# Side-chain replacements in a nanobody against an MpsC domain

A site where helices lie beside beta strands poses two chemical problems. Exposed strand backbone needs precisely placed hydrogen-bond partners, while the surrounding side chains mix acidic, basic and hydrophobic groups, so that covering one risks burying another without a partner. The nanobody (VHH) described here faced such a site on the Na+-translocating membrane potential-generating system MpsC domain-containing protein from Alphaproteobacteria. Binding was never measured; all structures and outcomes came from computational prediction.

Target sequence: METVRTIDGEIEDIRDRISSTGDSVCELHLITSGGKEKCFAYADKATIVQNLLKKMQELATRNGVAHIKELHVRVEVTGIVKNQSSSKDLIVTAVKIQQ

Starting nanobody: QVQLVESGGALVQPGGSLRLSCAASGFYSNILVVRWYRQAPGKEREWVAAISRLNGDITYEDSVKGRFTISRDDARNTVYLQMNSLKPEDTAVYYCAATAPPNTNSPPLELNKTHWGQGTQVTVSS

The predicted pose of the binder on its target:
């Protein structure tokens, strides 16, 4: 059973990785009103977070900051929480930049 | 538009080496990840190697580790697959695939597209 969640937060970090099977796996780390949240994106949905990372890197360069968290960009993340997992990490299905 | 052209496939003896090239035209700077795949006759296409243009992360399928090396030359808009110690089981059509964002920056963020080359034949036979 899956539950849909939407959360808002400020981007703390984005990590782009390639798994041992060649699939993209991205982590989107947010600071929310409820604390820190980790969102994971896999396969085709990882490309949304990769695109976001590219934009944040471009903005960081343009604004002369070393880390994307210094941009204070807010996003709305929609995703799924799977009930059979003891982890409550959000599996990303959509991201919208709010600022 | 991104267009990909593979080259470098040939007939080689076991133990030989080849370098495959994946030349991109269009918006090479927009490419996020480049992957090599291969497809042997009667088999499904399988992943071989990948390189991220965002952070340089590189990953290989287990059977090619230590023998194949993926690399890139951004000045020539090209990604390479250096294949050493070739074996008959490496015989396949090799494809490069590139993931790139759409041309829009409008929210919400859209899914990227995967662009495929036409493939290049590698045959390893004594």

Numbering is sequential along each chain and follows no antibody scheme. CDR1, CDR2 and CDR3 are the nanobody's variable loops. Each mutant was made from, and compared with, the best design so far.

1. L54Y put a larger, aromatic side chain into CDR2. The starting design had no reliable placement on the target, so L54 had no assignable contacts. The mutant ranked worse and was dropped. It could not be placed either, which left the difference unexplained.

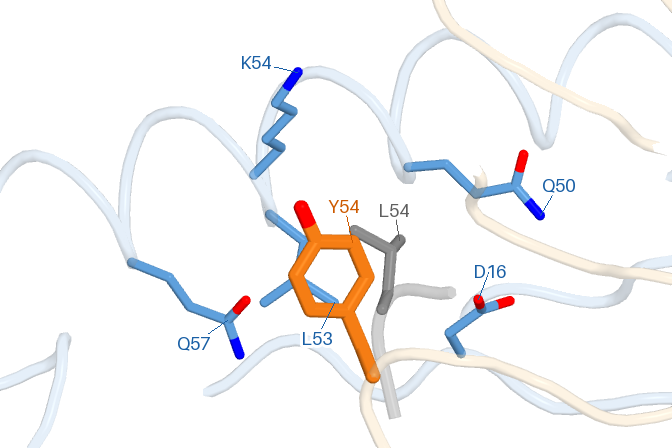
L54Y with target D16, Q50, L53, K54 and Q57, showing the old side chain in gray, the new one in orange and target residues in blue. Throughout, dashed lines are the polar contacts of just the one model drawn; the text follows the consensus of the predictions, so the two can differ.

2. N55S shortened the next CDR2 residue, whose contacts were likewise unknown. This mutant ranked far better and became the best design so far. S55 lay against target D16 and hydrogen-bonded to its backbone. A small hydroxyl probably fitted beside the strand where the longer amide could not.

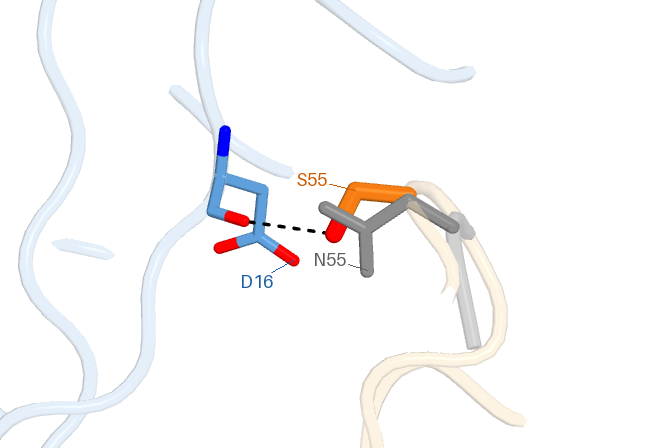
N55S with target D16.

3. S55T added a methyl group to the serine that touched target D16 and bonded to its backbone. The replacement was predicted to impair binding, and serine stayed. Threonine made the same contacts, so these did not explain the result, although its branch may have been awkward in a tight space.

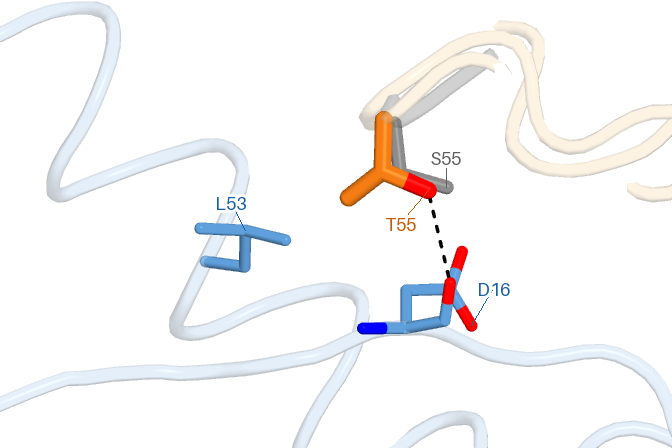
S55T with target D16 and L53.

4. R35T removed a CDR1 arginine that hydrogen-bonded to target S24 and to the backbone of target G22. It was predicted to be very harmful and was discarded. The nanobody no longer had a dependable position, plausibly because threonine was too short to reach those partners.

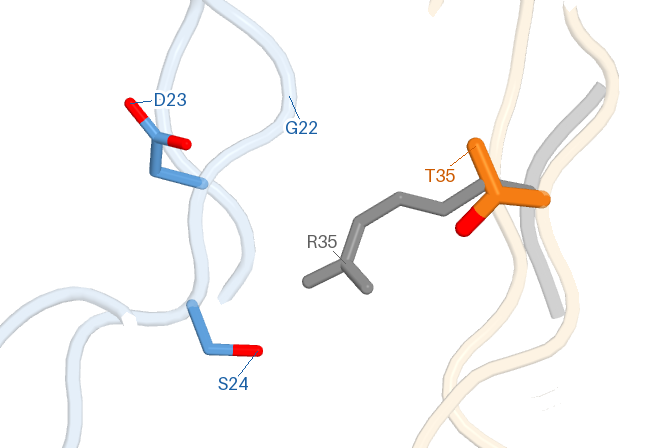
R35T overlaid on the earlier pose, with target G22, D23 and S24.

5. L111I moved the branch point of a CDR3 side chain that only grazed target D44, T47 and I48. The ranking was about the same, and leucine was retained. Isoleucine brushed target T47 alone, suggesting that neither hydrophobic shape contributed much.

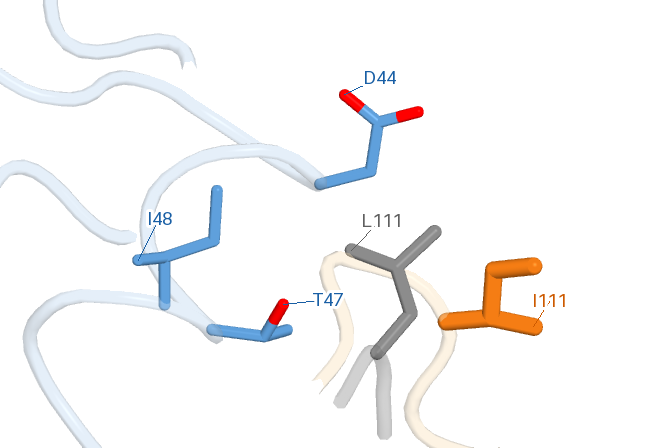
L111I with target D44, T47 and I48.

6. T99R introduced a long, positive side chain in CDR3, where threonine had no consistent target contact. The mutant ranked far worse and was set aside. R99 nevertheless rested against target D44 and formed a salt bridge with it. The contacts did not explain the loss; perhaps accommodating arginine at the base of the loop cost more than the ion pair returned.

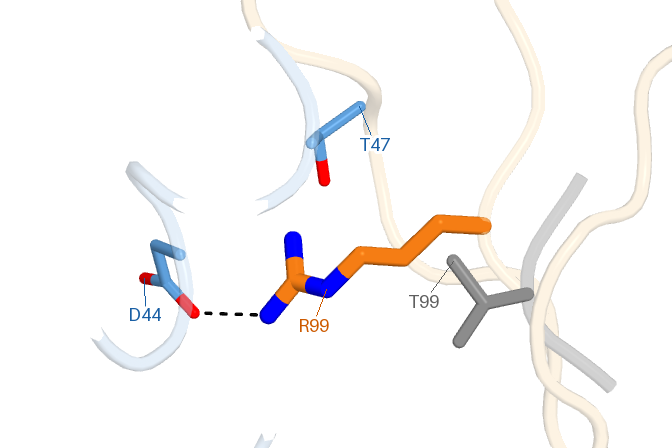
T99R with target D44 and T47.

7. R35L substituted a hydrophobic residue for the arginine that bonded to target G22 and S24. It was predicted to impair binding severely, so R35 remained. As with threonine, no trustworthy pose emerged. Leucine's side chain cannot form hydrogen bonds, and the two results together suggested a need for both reach and hydrogen-bond donors.

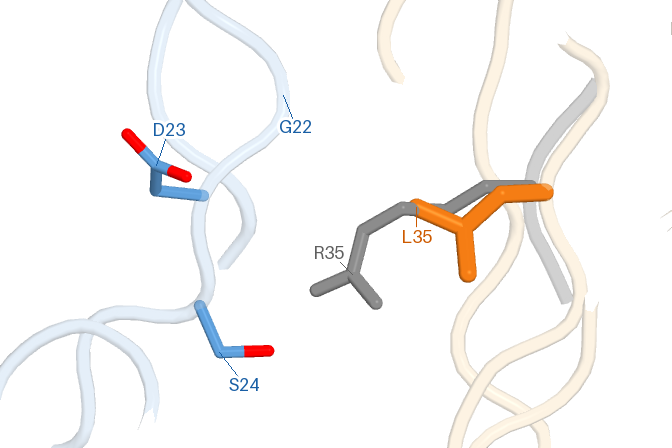
R35L overlaid on the earlier pose, with target G22, D23 and S24.

8. D57R reversed the charge of a CDR2 residue that lay against target R17 and hydrogen-bonded to the backbone of target I18. This mutant ranked far worse and was not kept. Its placement became uncertain. Arginine probably gave up a hydrogen-bond acceptor while bringing a second positive charge next to target R17.

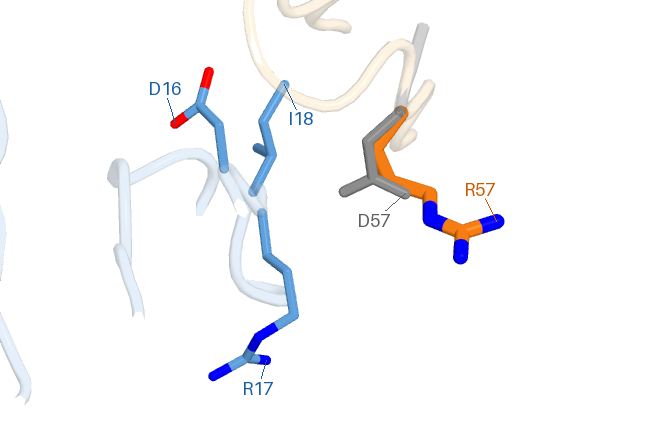
D57R overlaid on the earlier pose, with target D16, R17 and I18.

9. L54T made a CDR2 side chain smaller and more polar. In the best design so far, L54 nestled against target helix residues Q50, L53 and K54, and its backbone bonded to target Q57. The replacement was predicted to be highly harmful, and leucine stayed. No well-defined complex remained, probably because threonine covered too little of the helix. The earlier tyrosine result hinted that bulk alone was not enough either.

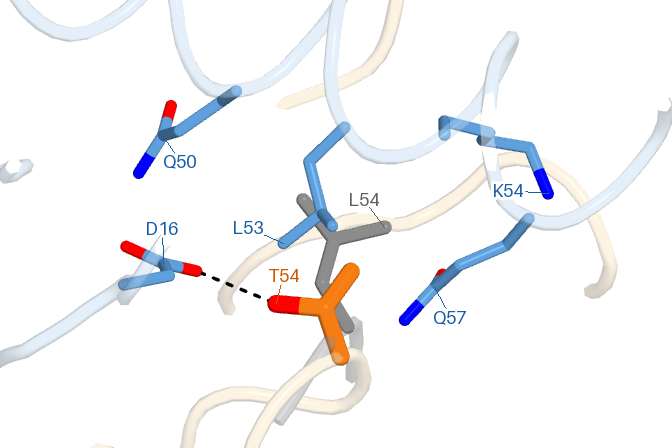
L54T with target D16, Q50, L53, K54 and Q57.

10. L111R placed a positive charge where the CDR3 leucine skimmed target D44, T47 and I48. It was predicted to improve binding and was carried forward. In this model R111 made only a glancing contact with target T47, too little to explain the gain. Attraction to nearby target D44, or better solvation of an exposed position, may have helped.

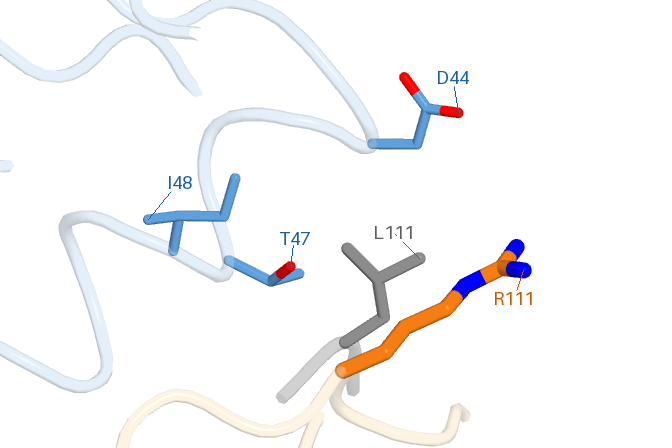
L111R with target D44, T47 and I48.

11. S52W exchanged a small CDR2 serine, hydrogen-bonded to target D16, for tryptophan. The mutant ranked far worse and was rejected. The nanobody sat differently, with W52 against target L59, N63, L71 and V73. The indole probably could not fit the original interface, and its new hydrophobic contacts did not appear to compensate.

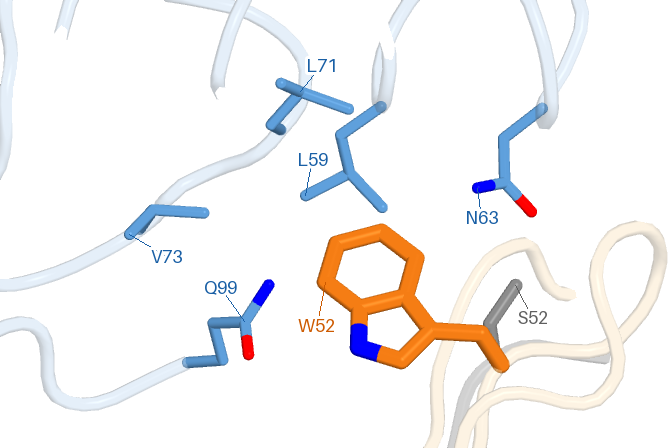
S52W with the previous binder overlaid on the new pose, showing target L59, N63, L71, V73 and Q99.

12. S55D put a carboxylate in place of the hydroxyl that bonded to the backbone of target D16. Predicted binding was greatly impaired, and serine again stayed. The mutant could not be positioned reliably. Aspartate is about as large as the original asparagine, so it may have combined a poor fit with repulsion from target D16.

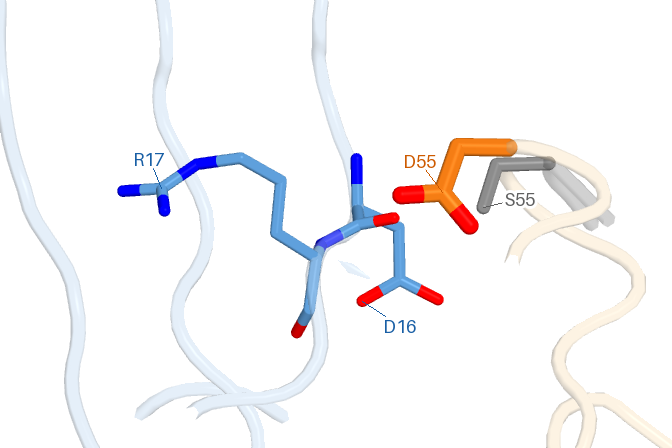
S55D overlaid on the earlier pose, with target D16 and R17.

13. P108I replaced a CDR3 proline that had no lasting contact with the target. Predicted to be helpful, it joined the best design so far. I108 leaned on target K96, and the neighboring binder residue P107 gained a backbone-to-backbone hydrogen bond with target I97. In CDR2, L54 now touched target D16, and S55 added a hydrogen bond to it. Removing the proline ring may have let CDR3 align with the target strand.

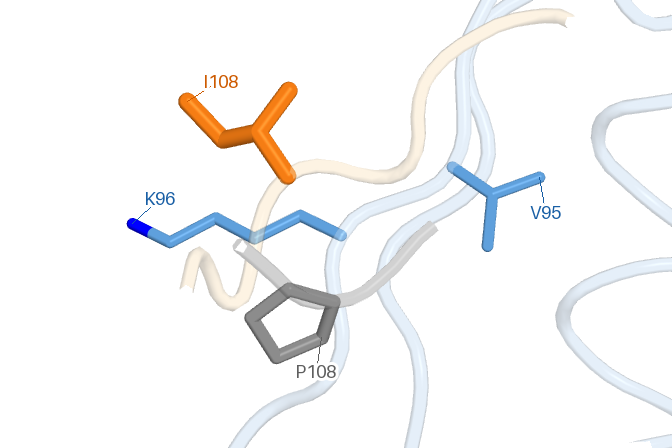
P108I with the previous binder overlaid on the new pose, showing target V95 and K96.

14. N112G removed the side chain of a CDR3 residue that touched target T47 and bonded to it through its own backbone. The mutant ranked better and was adopted. Glycine kept the backbone bond, binder L32 and T99 came against target T47, and the backbone of binder T104 bonded to target K55. The two contacts just gained with target D16 disappeared, as did packing of binder R111 against target D44. Glycine's small size and flexibility may have let the loops settle against the helix.

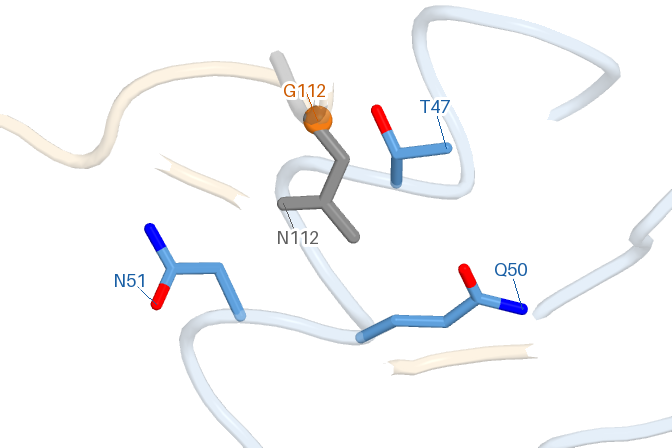
N112G with target T47, Q50 and N51.

15. I108F brought an aromatic ring to the CDR3 position resting on target K96. It was predicted to be harmless but offered no clear gain, so isoleucine was kept. Phenylalanine touched the same lysine, while binder R111 lost its packing against target K45. Either hydrophobic side chain seemed able to cover the lysine's aliphatic stem.

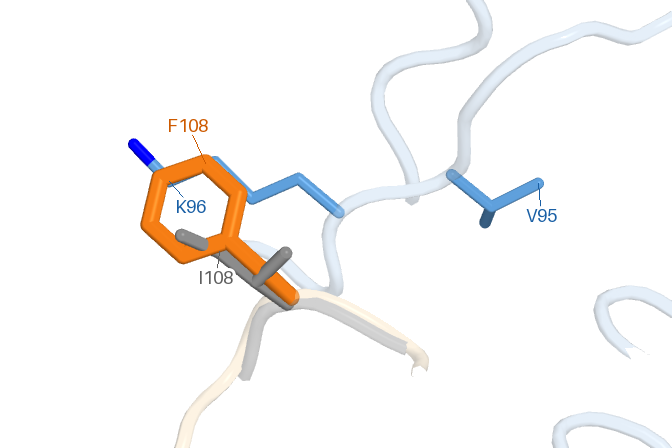
I108F with target V95 and K96.

16. L32V shortened a CDR1 leucine that contacted target T47, Q50 and K54. The ranking hardly moved, and leucine was retained. Valine still reached target Q50 and K54 but missed T47. Binder N30 lost its hydrogen bond to target K54 and binder L109 its packing with target N51, while binder R111 gained packing against target D44. These shifts may have been minor or may have offset one another.

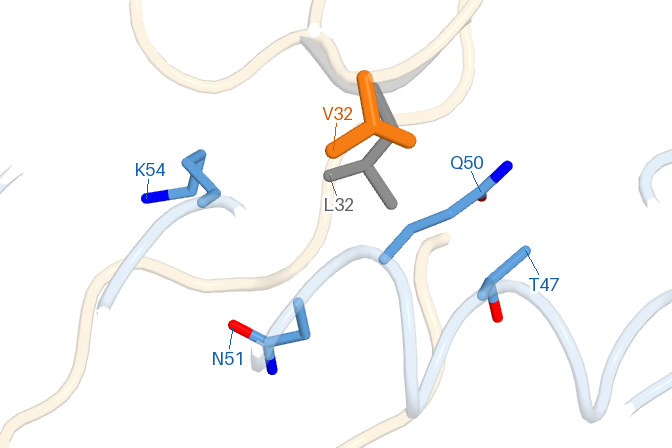
L32V with target T47, Q50, N51 and K54.

The best design overall was mutant 14, which carried N55S, P108I, L111R and N112G. It ranked far better than the start, and its interface was predicted with confidence.

Final nanobody: QVQLVESGGALVQPGGSLRLSCAASGFYSNILVVRWYRQAPGKEREWVAAISRLSGDITYEDSVKGRFTISRDDARNTVYLQMNSLKPEDTAVYYCAATAPPNTNSPILERGKTHWGQGTQVTVSS

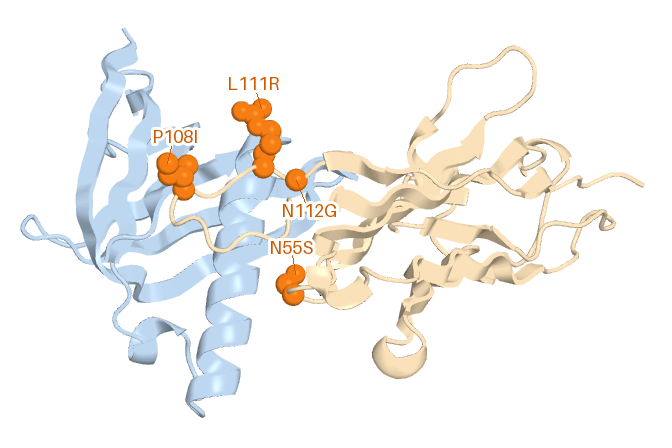
The final complex, with the target in pale blue, the binder in pale orange and side chains that differ from the start as orange spheres.

Along target residues D16 to S24, the predictions favored closely fitted hydrogen-bond partners: serines at binder positions 52 and 55, aspartate at 57 and a long arginine at 35. Binder W47, A50 and T59 also contacted this stretch but were never varied. Against the target helix, binder position 54 did best with leucine, whereas 32 accepted leucine or valine.

In CDR3, the predictions favored a hydrophobic isoleucine or phenylalanine at 108, glycine at 112 and arginine at 111, which in the final model formed a salt bridge with target D44 despite lying near target K45. Binder P107 and L109, neither of them varied, paired their backbones with target I97 and V95, and the L109 side chain reached both helix and strand.

The predictions argued against bulk at binder position 52, side chains larger than serine at 55, threonine or tyrosine at 54, shorter uncharged residues at 35, and arginine at 57 or 99, even though the last of these made a salt bridge.